Side-chain edits in a minibinder for a DUF4365 domain-containing protein

A surface that mixes oily side chains, charged groups and an exposed strand edge poses a chemical problem: a partner must cover the nonpolar atoms while replacing the hydrogen bonds that polar atoms make with water. Such a site occurs on our target, a DUF4365 domain-containing protein from Planctomycetia. All structures and effects on binding described here are computed predictions, not measurements.

The target sequence is: MTELHKLDSKNSRAPKQLGDFGEGLVTYTLIRKGFEVACVDHVGADLIAQREHSKIAVSVKTRMFRQGSVESRGVVFEFSHLNKLEHFAQRFDLDPVLALAVCMADDGTIHLFIMRVADIRLKLKAVKHGYRFQFSKKHLPNTIALPFVDYSCWSNEQIGQGLFDESRATAQS

The starting minibinder, 73 residues long, is: ETLKEIIEAILKEAEEEDDDDDDSKKYKIRPVGSDYYALQKGFEDLAKFFSDNNMDDIALSFLKLLAFFLKIN

Here is the predicted structure of the unmutated complex.
């Protein structure tokens, strides 16, 4: 059996499919939040979106974790990546936004974190090459409580509990 | 400013850079008309990738999540 928990750290073929999935998930989420969305290539952003008075340029980062991963679950939002996104966004008067999709294959959950780059730079801890963002099980309750983090979560286990639940149908309709 | 106007501004500026880039690496911008299509394709492509690499349990997990998204929409 391939050691799947290392897919995100050692897979030089970290596949285009994972990135494409992340873009699709963010597109879906933004449309349900009322945005019109377009995909862009080769510009420092992956998506642009607009609703009413909000115009954003979105970079999508996607990670996958498998059972057996003992490493700390987090990412560093690199300065160079944020700079490119900000440069593009500034040229077209868009607000630079970062979306992080995390697929937890070991418990069948998907977590989506959407943040303004301005909040990343102001509020996250800087490390050598960027800003640290943590989402391990220990850190997750505090991370999702951050007021500048737009959080969504989907779970196979919750499909039977919440998919046809009146509370979920009301919130999603 | 609408999304259409934003797209037009980006494409116009790409033309005006006038680099004569024959690599065809100019901006490609495609509006998304349906939230399901991009997400469904993403799930299907990722599940196929996992299946092609003998990770069928992960592929199945992602297809179950796709079924969830299709049912709530």
């Amino acid at each position: 059996m391939t050691e799947l928990h290392k897919l995100d750290s050692k897979n030089s073929r970290a596949p285009k499919q994972l990135g494409d999935f992340g873009e699709g998930l963010v597109t879906y989420t933004l449309i349900r939040k009322g945005f019109e969305v377009a995909c862009v290539d080769h510009v420092g952003a992956d998506l642009i979106a607009q609703r009413e008075h909000s115009k954003i340029a979105v970079s999508v980062k996607t990670r996958m974790f498998r059972q057996g991963s003992v490493e700390s679950r987090g990412v560093v939002f690199e300065f160079s990546h944020l700079n490119k996104l900000e440069h593009f966004a500034q040229r077209f008067d868009l607000d630079p936004v970062l979306a992080l999709a995390v697929c937890m294959a070991d418990d069948g959950t998907i977590h989506l974190f959407i943040m303004r780059v301005a909040d990343i730079r102001l509020k996250l801890k800087a490390v050598k090459h960027g800003y640290r963002f943590q989402f391990s099980k220990k850190h997750l309750p505090n991370t999702i409580a951050l007021p500048f983090v737009d959080y969504s979560c989907w779970s196979n286990e919750q499909i039977g509990q919440g998919l046809f639940d009146e509370s979920r149908a009301t919130a999603q309709s | 400013e609408t999304l259409k106007e934003i797209i037009e501004a980006i494409l116009k500026e790409a033309e005006e850079e006038d680099d004569d880039d024959d690599d065809s690496k100019k901006y490609k911008i495609r509006p998304v008309g349906s939230d399901y299509y991009a997400l469904q394709k993403g799930f299907e492509d990722l599940a196929k990738f996992f299946s092609d690499n003998n990770m069928d349990d992960i592929a199945l997990s992602f297809l179950k999540l796709l079924a969830f998204f299709l049912k709530i929409n």

The binder has three helices and a short strand that pairs with a target strand. Each mutant is made from, and compared with, the parent sequence, meaning the best design so far.

The edit L39S, in the binder's second helix, weakens predicted binding. Leucine rests against target L25 and Y28, and small, polar serine probably cannot cover that surface. The mutant has no reliable modelled position on the target, so its contacts are unknown.

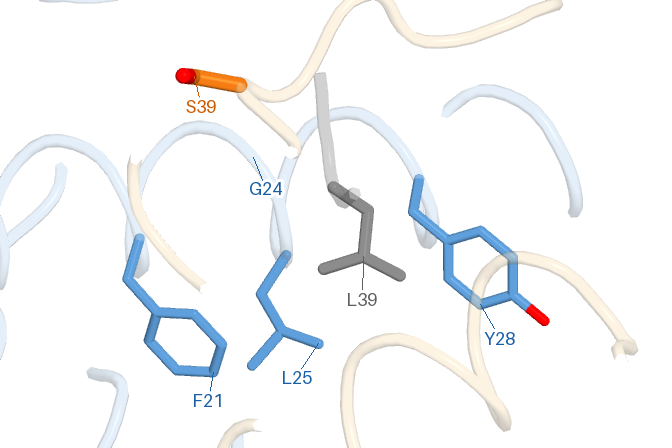
L39S laid onto the parent's pose near target F21, L25 and Y28, with the old side chain gray, the new one orange and target residues blue. Only one of the repeated predictions is pictured each time, with dashes for its possible hydrogen bonds; a bond that most other predictions lack is treated as absent in the text.

With V32F, in the loop after the binder's strand, predicted binding is weaker. Valine touches target T27 and V37 while its backbone hydrogen-bonds to that of V37. The mutant cannot be placed with confidence, but a bulky ring might crowd this pairing.

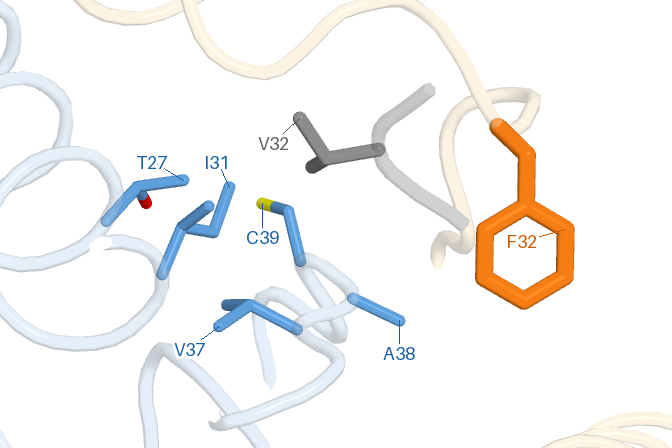
V32F beside target T27, I31 and V37.

I7R, in the first helix, gives weaker predicted binding. Isoleucine only grazes target A38 and I48, so there is little contact to lose. Placing a long, charged side chain beside nonpolar ones may be the cost, although the mutant's position is too uncertain to tell.

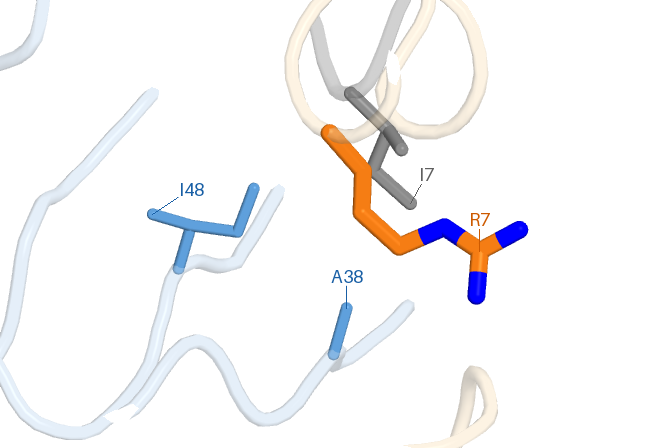
I7R beside target A38 and I48.

The mutant E1K/L39N/F49W is predicted to bind much more weakly. In the parent sequence, E1 forms a salt bridge with target K55, L39 covers target L25 and Y28, and F49 meets target P15 and Q17. No dependable complex emerges, and the charge reversal, added polarity and larger ring cannot be judged separately. Still, the result fits the need for a nonpolar residue suggested by L39S.

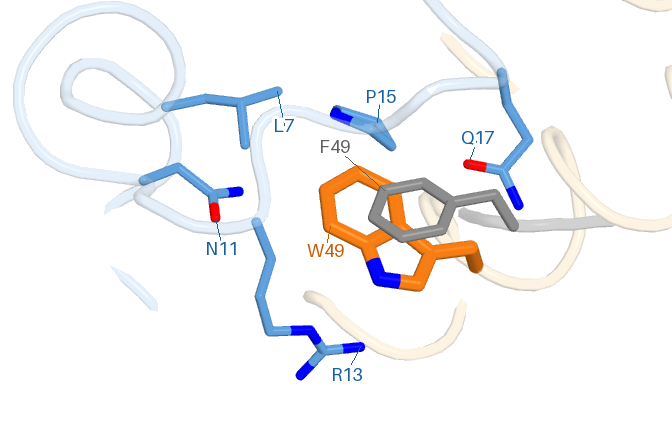
F49W laid onto the parent's pose near target R13, P15 and Q17.

Predicted binding weakens with L46Y/K64R. Binder L46, in the second helix, nestles among target Q17, L18 and F21, whereas K64, in the third, only brushes target N156. Crowding by tyrosine is plausible, but the mutant's placement is unresolved and neither edit is tested alone.

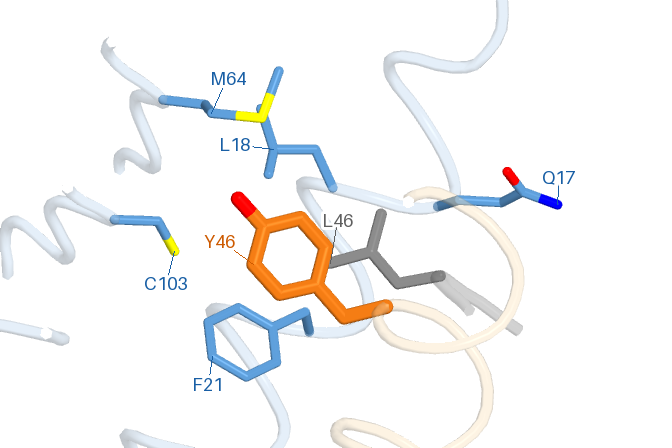
L46Y among target Q17, L18 and F21.

The loop edits Y27V/M55E strengthen predicted binding. Valine keeps tyrosine's contact with target V43. Methionine has no consistent partner, while glutamate forms a salt bridge with target R66. Elsewhere, binder S24 gains a backbone hydrogen bond to target H42, and binder L65 reaches target W154. The charge pair is an attractive explanation, though either edit may contribute. Both enter the parent sequence.

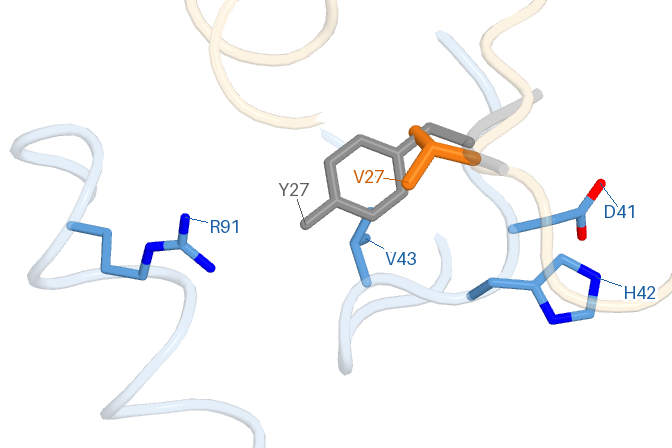
Y27V beside target D41, H42 and V43.

For E55Q/F62I/L65A, predicted binding is much weaker. Glutamine reduces the salt bridge with target R66 to a hydrogen bond. In the third helix, isoleucine loses phenylalanine's contacts with target M64, C103 and I110. Alanine gives up leucine's contacts with target I110, W154, S155 and N156, and merely skims I159. Binder S61 also loses its hydrogen bond to target N156. Together, the smaller side chains probably leave this helix poorly seated.

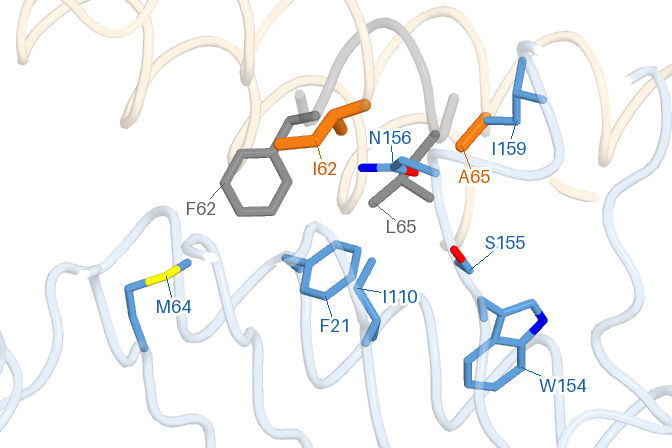
L65A and F62I near target M64, I110, W154 and N156.

F49S/F62L/F68Y weakens predicted binding. Serine makes only glancing contacts where the ring lay against target P15 and Q17. Leucine at 62, like isoleucine, finds no steady partner. Tyrosine at 68 retains target W154 but loses I159 and G160. Packing thins at every edited position, so none can be singled out.

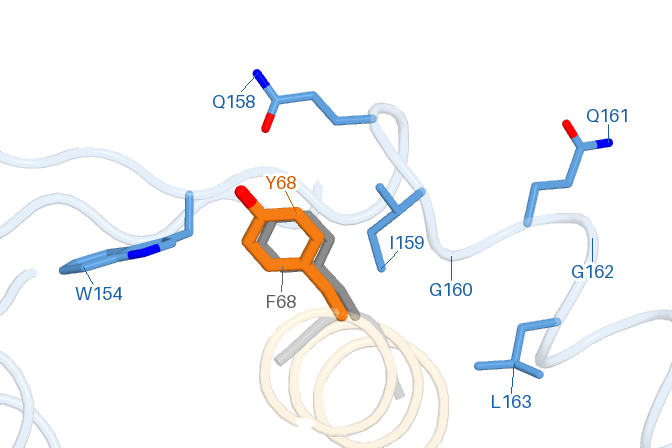
F68Y beside target W154, I159 and G160.

In the first helix, I7V/I10E makes predicted binding much weaker. Binder I7 lightly touches target A38 and I48, while I10 sits against the rings of target F88 and F92. Burying a carboxylate there would strip away its water without supplying a countercharge. This remains an inference, since the mutant carries two edits and lacks a trustworthy pose.

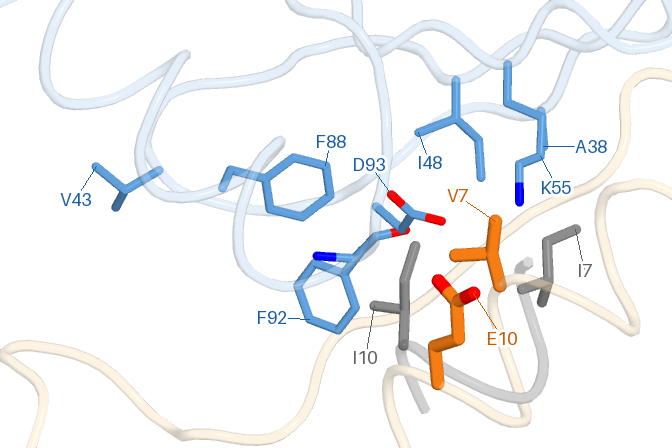
I10E and I7V near target A38, I48, F88 and F92.

D45A/F49Y/F50L, all in the second helix, gives stronger predicted binding. Alanine settles against target Q17, which aspartate hardly reaches, and is also generally better suited to a helix. Tyrosine keeps the contact with target Q17 and trades P15 for A14, L18 and M64. Leucine preserves the contact with target M64.

Other contacts shift too. Binder Y36 hydrogen-bonds to target R32 and binder A38 meets target T27, while binder L46 leaves target Q17 and L18 for C103, which binder F62 releases. The helix may fit better as a whole, and all three edits are carried forward with their individual contributions unknown.

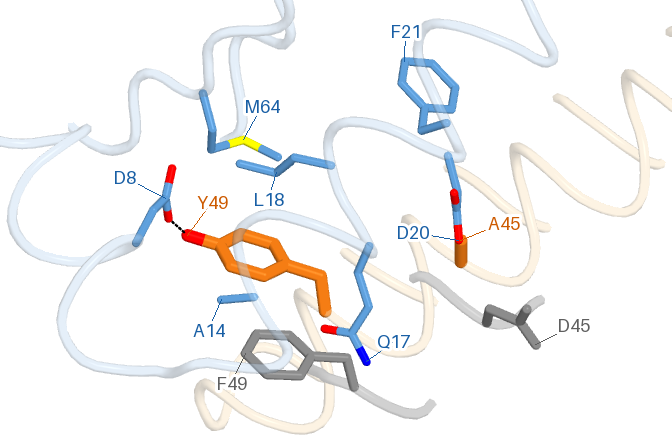
F49Y and D45A near target A14, Q17, L18 and M64.

Predicted binding strengthens with F68N, in the third helix. Phenylalanine lies against target I159 and F164, whereas asparagine hydrogen-bonds to target N156. Binder A45, F62 and L65 gain contacts with target D20, A105 and N156, respectively, although binder Y36 loses its bond to target R32. A well-placed amide, with the accompanying adjustments, apparently outweighs the ring's nonpolar contact. F68N joins the parent sequence.

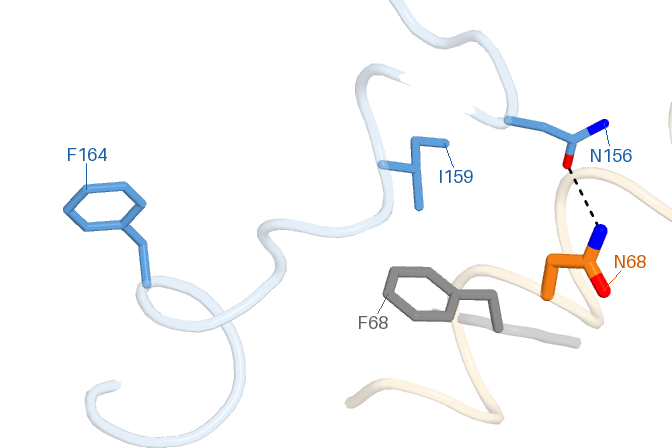
F68N beside target N156, I159 and F164.

The mutant E1G/F43M has weaker predicted binding. Glycine removes the terminal salt bridge to target K55, while methionine, in the second helix, retains phenylalanine's partners, target F21 and I110. Binder V32 loses its backbone bond to target V37, and binder L39 loses target L25. Salt bridges gained elsewhere seem not to compensate, and either edit could be responsible.

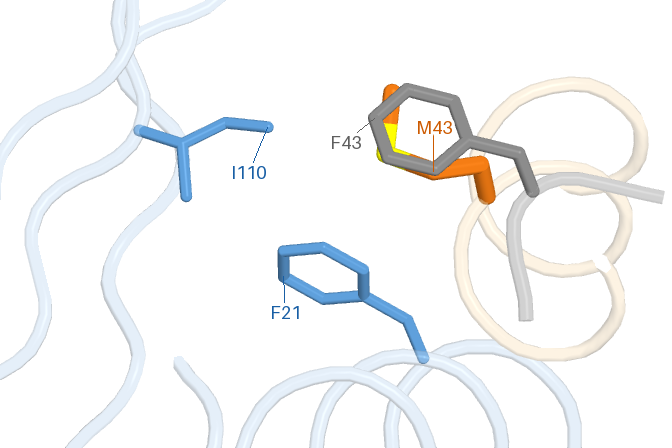
F43M beside target F21 and I110.

I10V leaves predicted binding much weaker. Valine, shorter by one carbon, still touches target F88 and F92 but no longer reaches I48. Binder S24 and V27 also lose their contacts with target H42 and V43. Nonpolar character alone appears insufficient here: the side chain probably has to fill the space.

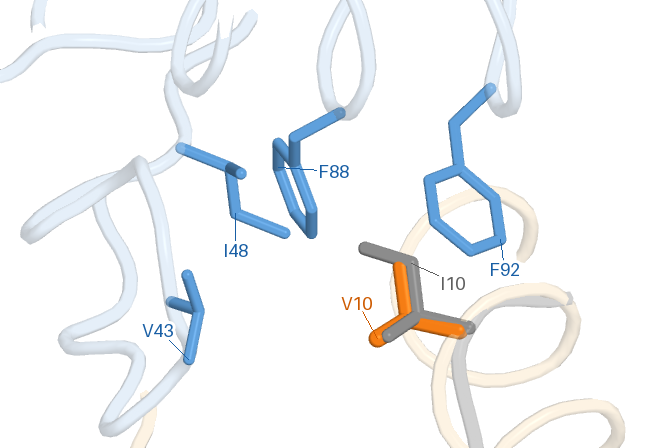
I10V among target I48, F88 and F92.

With E13L/P31M/E55R, predicted binding weakens. Leucine, in the first helix, lies against target R91 and F92 but cannot keep glutamate's salt bridge to R91. Methionine, like proline before it, only brushes the target strand. Arginine at 55 loses contact with target R66, as like charges would suggest. The lost charge pairs are likely causes, though neither is isolated.

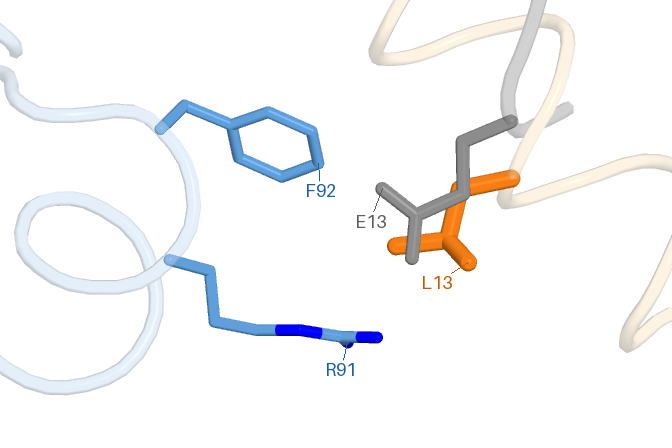
E13L beside target R91 and F92.

F62Y leaves predicted binding essentially unchanged. The ring stays against target G108 and I110, exchanges A105 for T109, and gains hydrogen bonds to the target backbone at M104 and T109. These bonds may simply repay the cost of removing the hydroxyl from water. The parent sequence keeps phenylalanine.

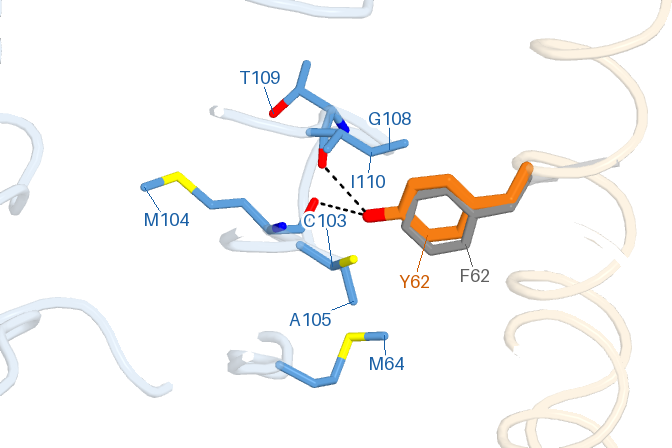
F62Y near target M104, G108, T109 and I110.

Predicted binding is much weaker with I10N. Asparagine retains target F92 but loses I48 and F88, and neighbouring binder residues I6 and A9 shed contacts too. The amide that suits position 68 probably finds no comparable hydrogen-bonding partner in this oily pocket.

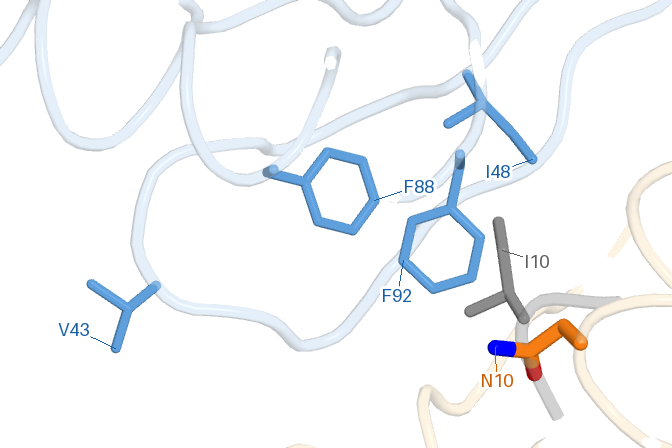
I10N among target I48, F88 and F92.

The best design overall carries Y27V/D45A/F49Y/F50L/M55E/F68N. Its interface is modelled with confidence, and its predicted binding is much stronger than that of the starting design.

Its sequence is: ETLKEIIEAILKEAEEEDDDDDDSKKVKIRPVGSDYYALQKGFEALAKYLSDNNEDDIALSFLKLLANFLKIN

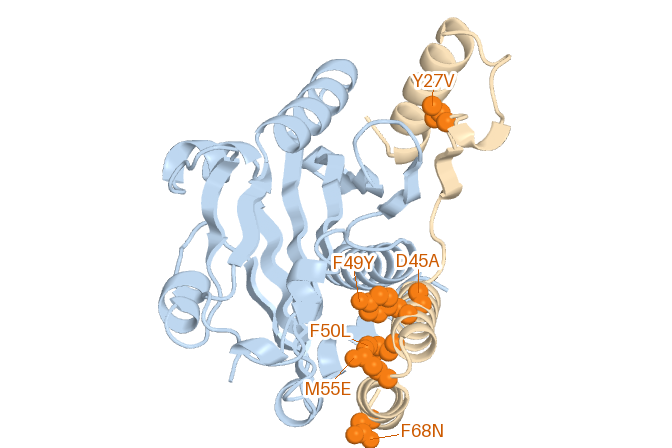
The final complex, with the target pale blue, the binder pale orange and side chains that differ from the start as orange spheres.

Against this target, the predictions favor closely fitted nonpolar side chains on either side of a backbone pairing, in which binder K28, R30 and V32 meet target D41, C39 and V37. The clearest preference is for isoleucine at binder position 10, against target I48, F88 and F92. Leucine suits position 39, compact valine suits 32, and either phenylalanine or tyrosine serves at 62. Combined edits give less direct support to leucine at 46 and 65, and to alanine at 45 with tyrosine at 49.

Among polar contacts, the predictions favor asparagine at binder position 68, facing target N156, and more tentatively glutamates at 1, 13 and 55, facing target K55, R91 and R66. They argue against a shorter or polar residue at binder position 10, a polar one at 39, arginine at 7 and a bulky ring at 32, and against combinations that trim the third helix's packing at 62 and 65 or remove those salt bridges.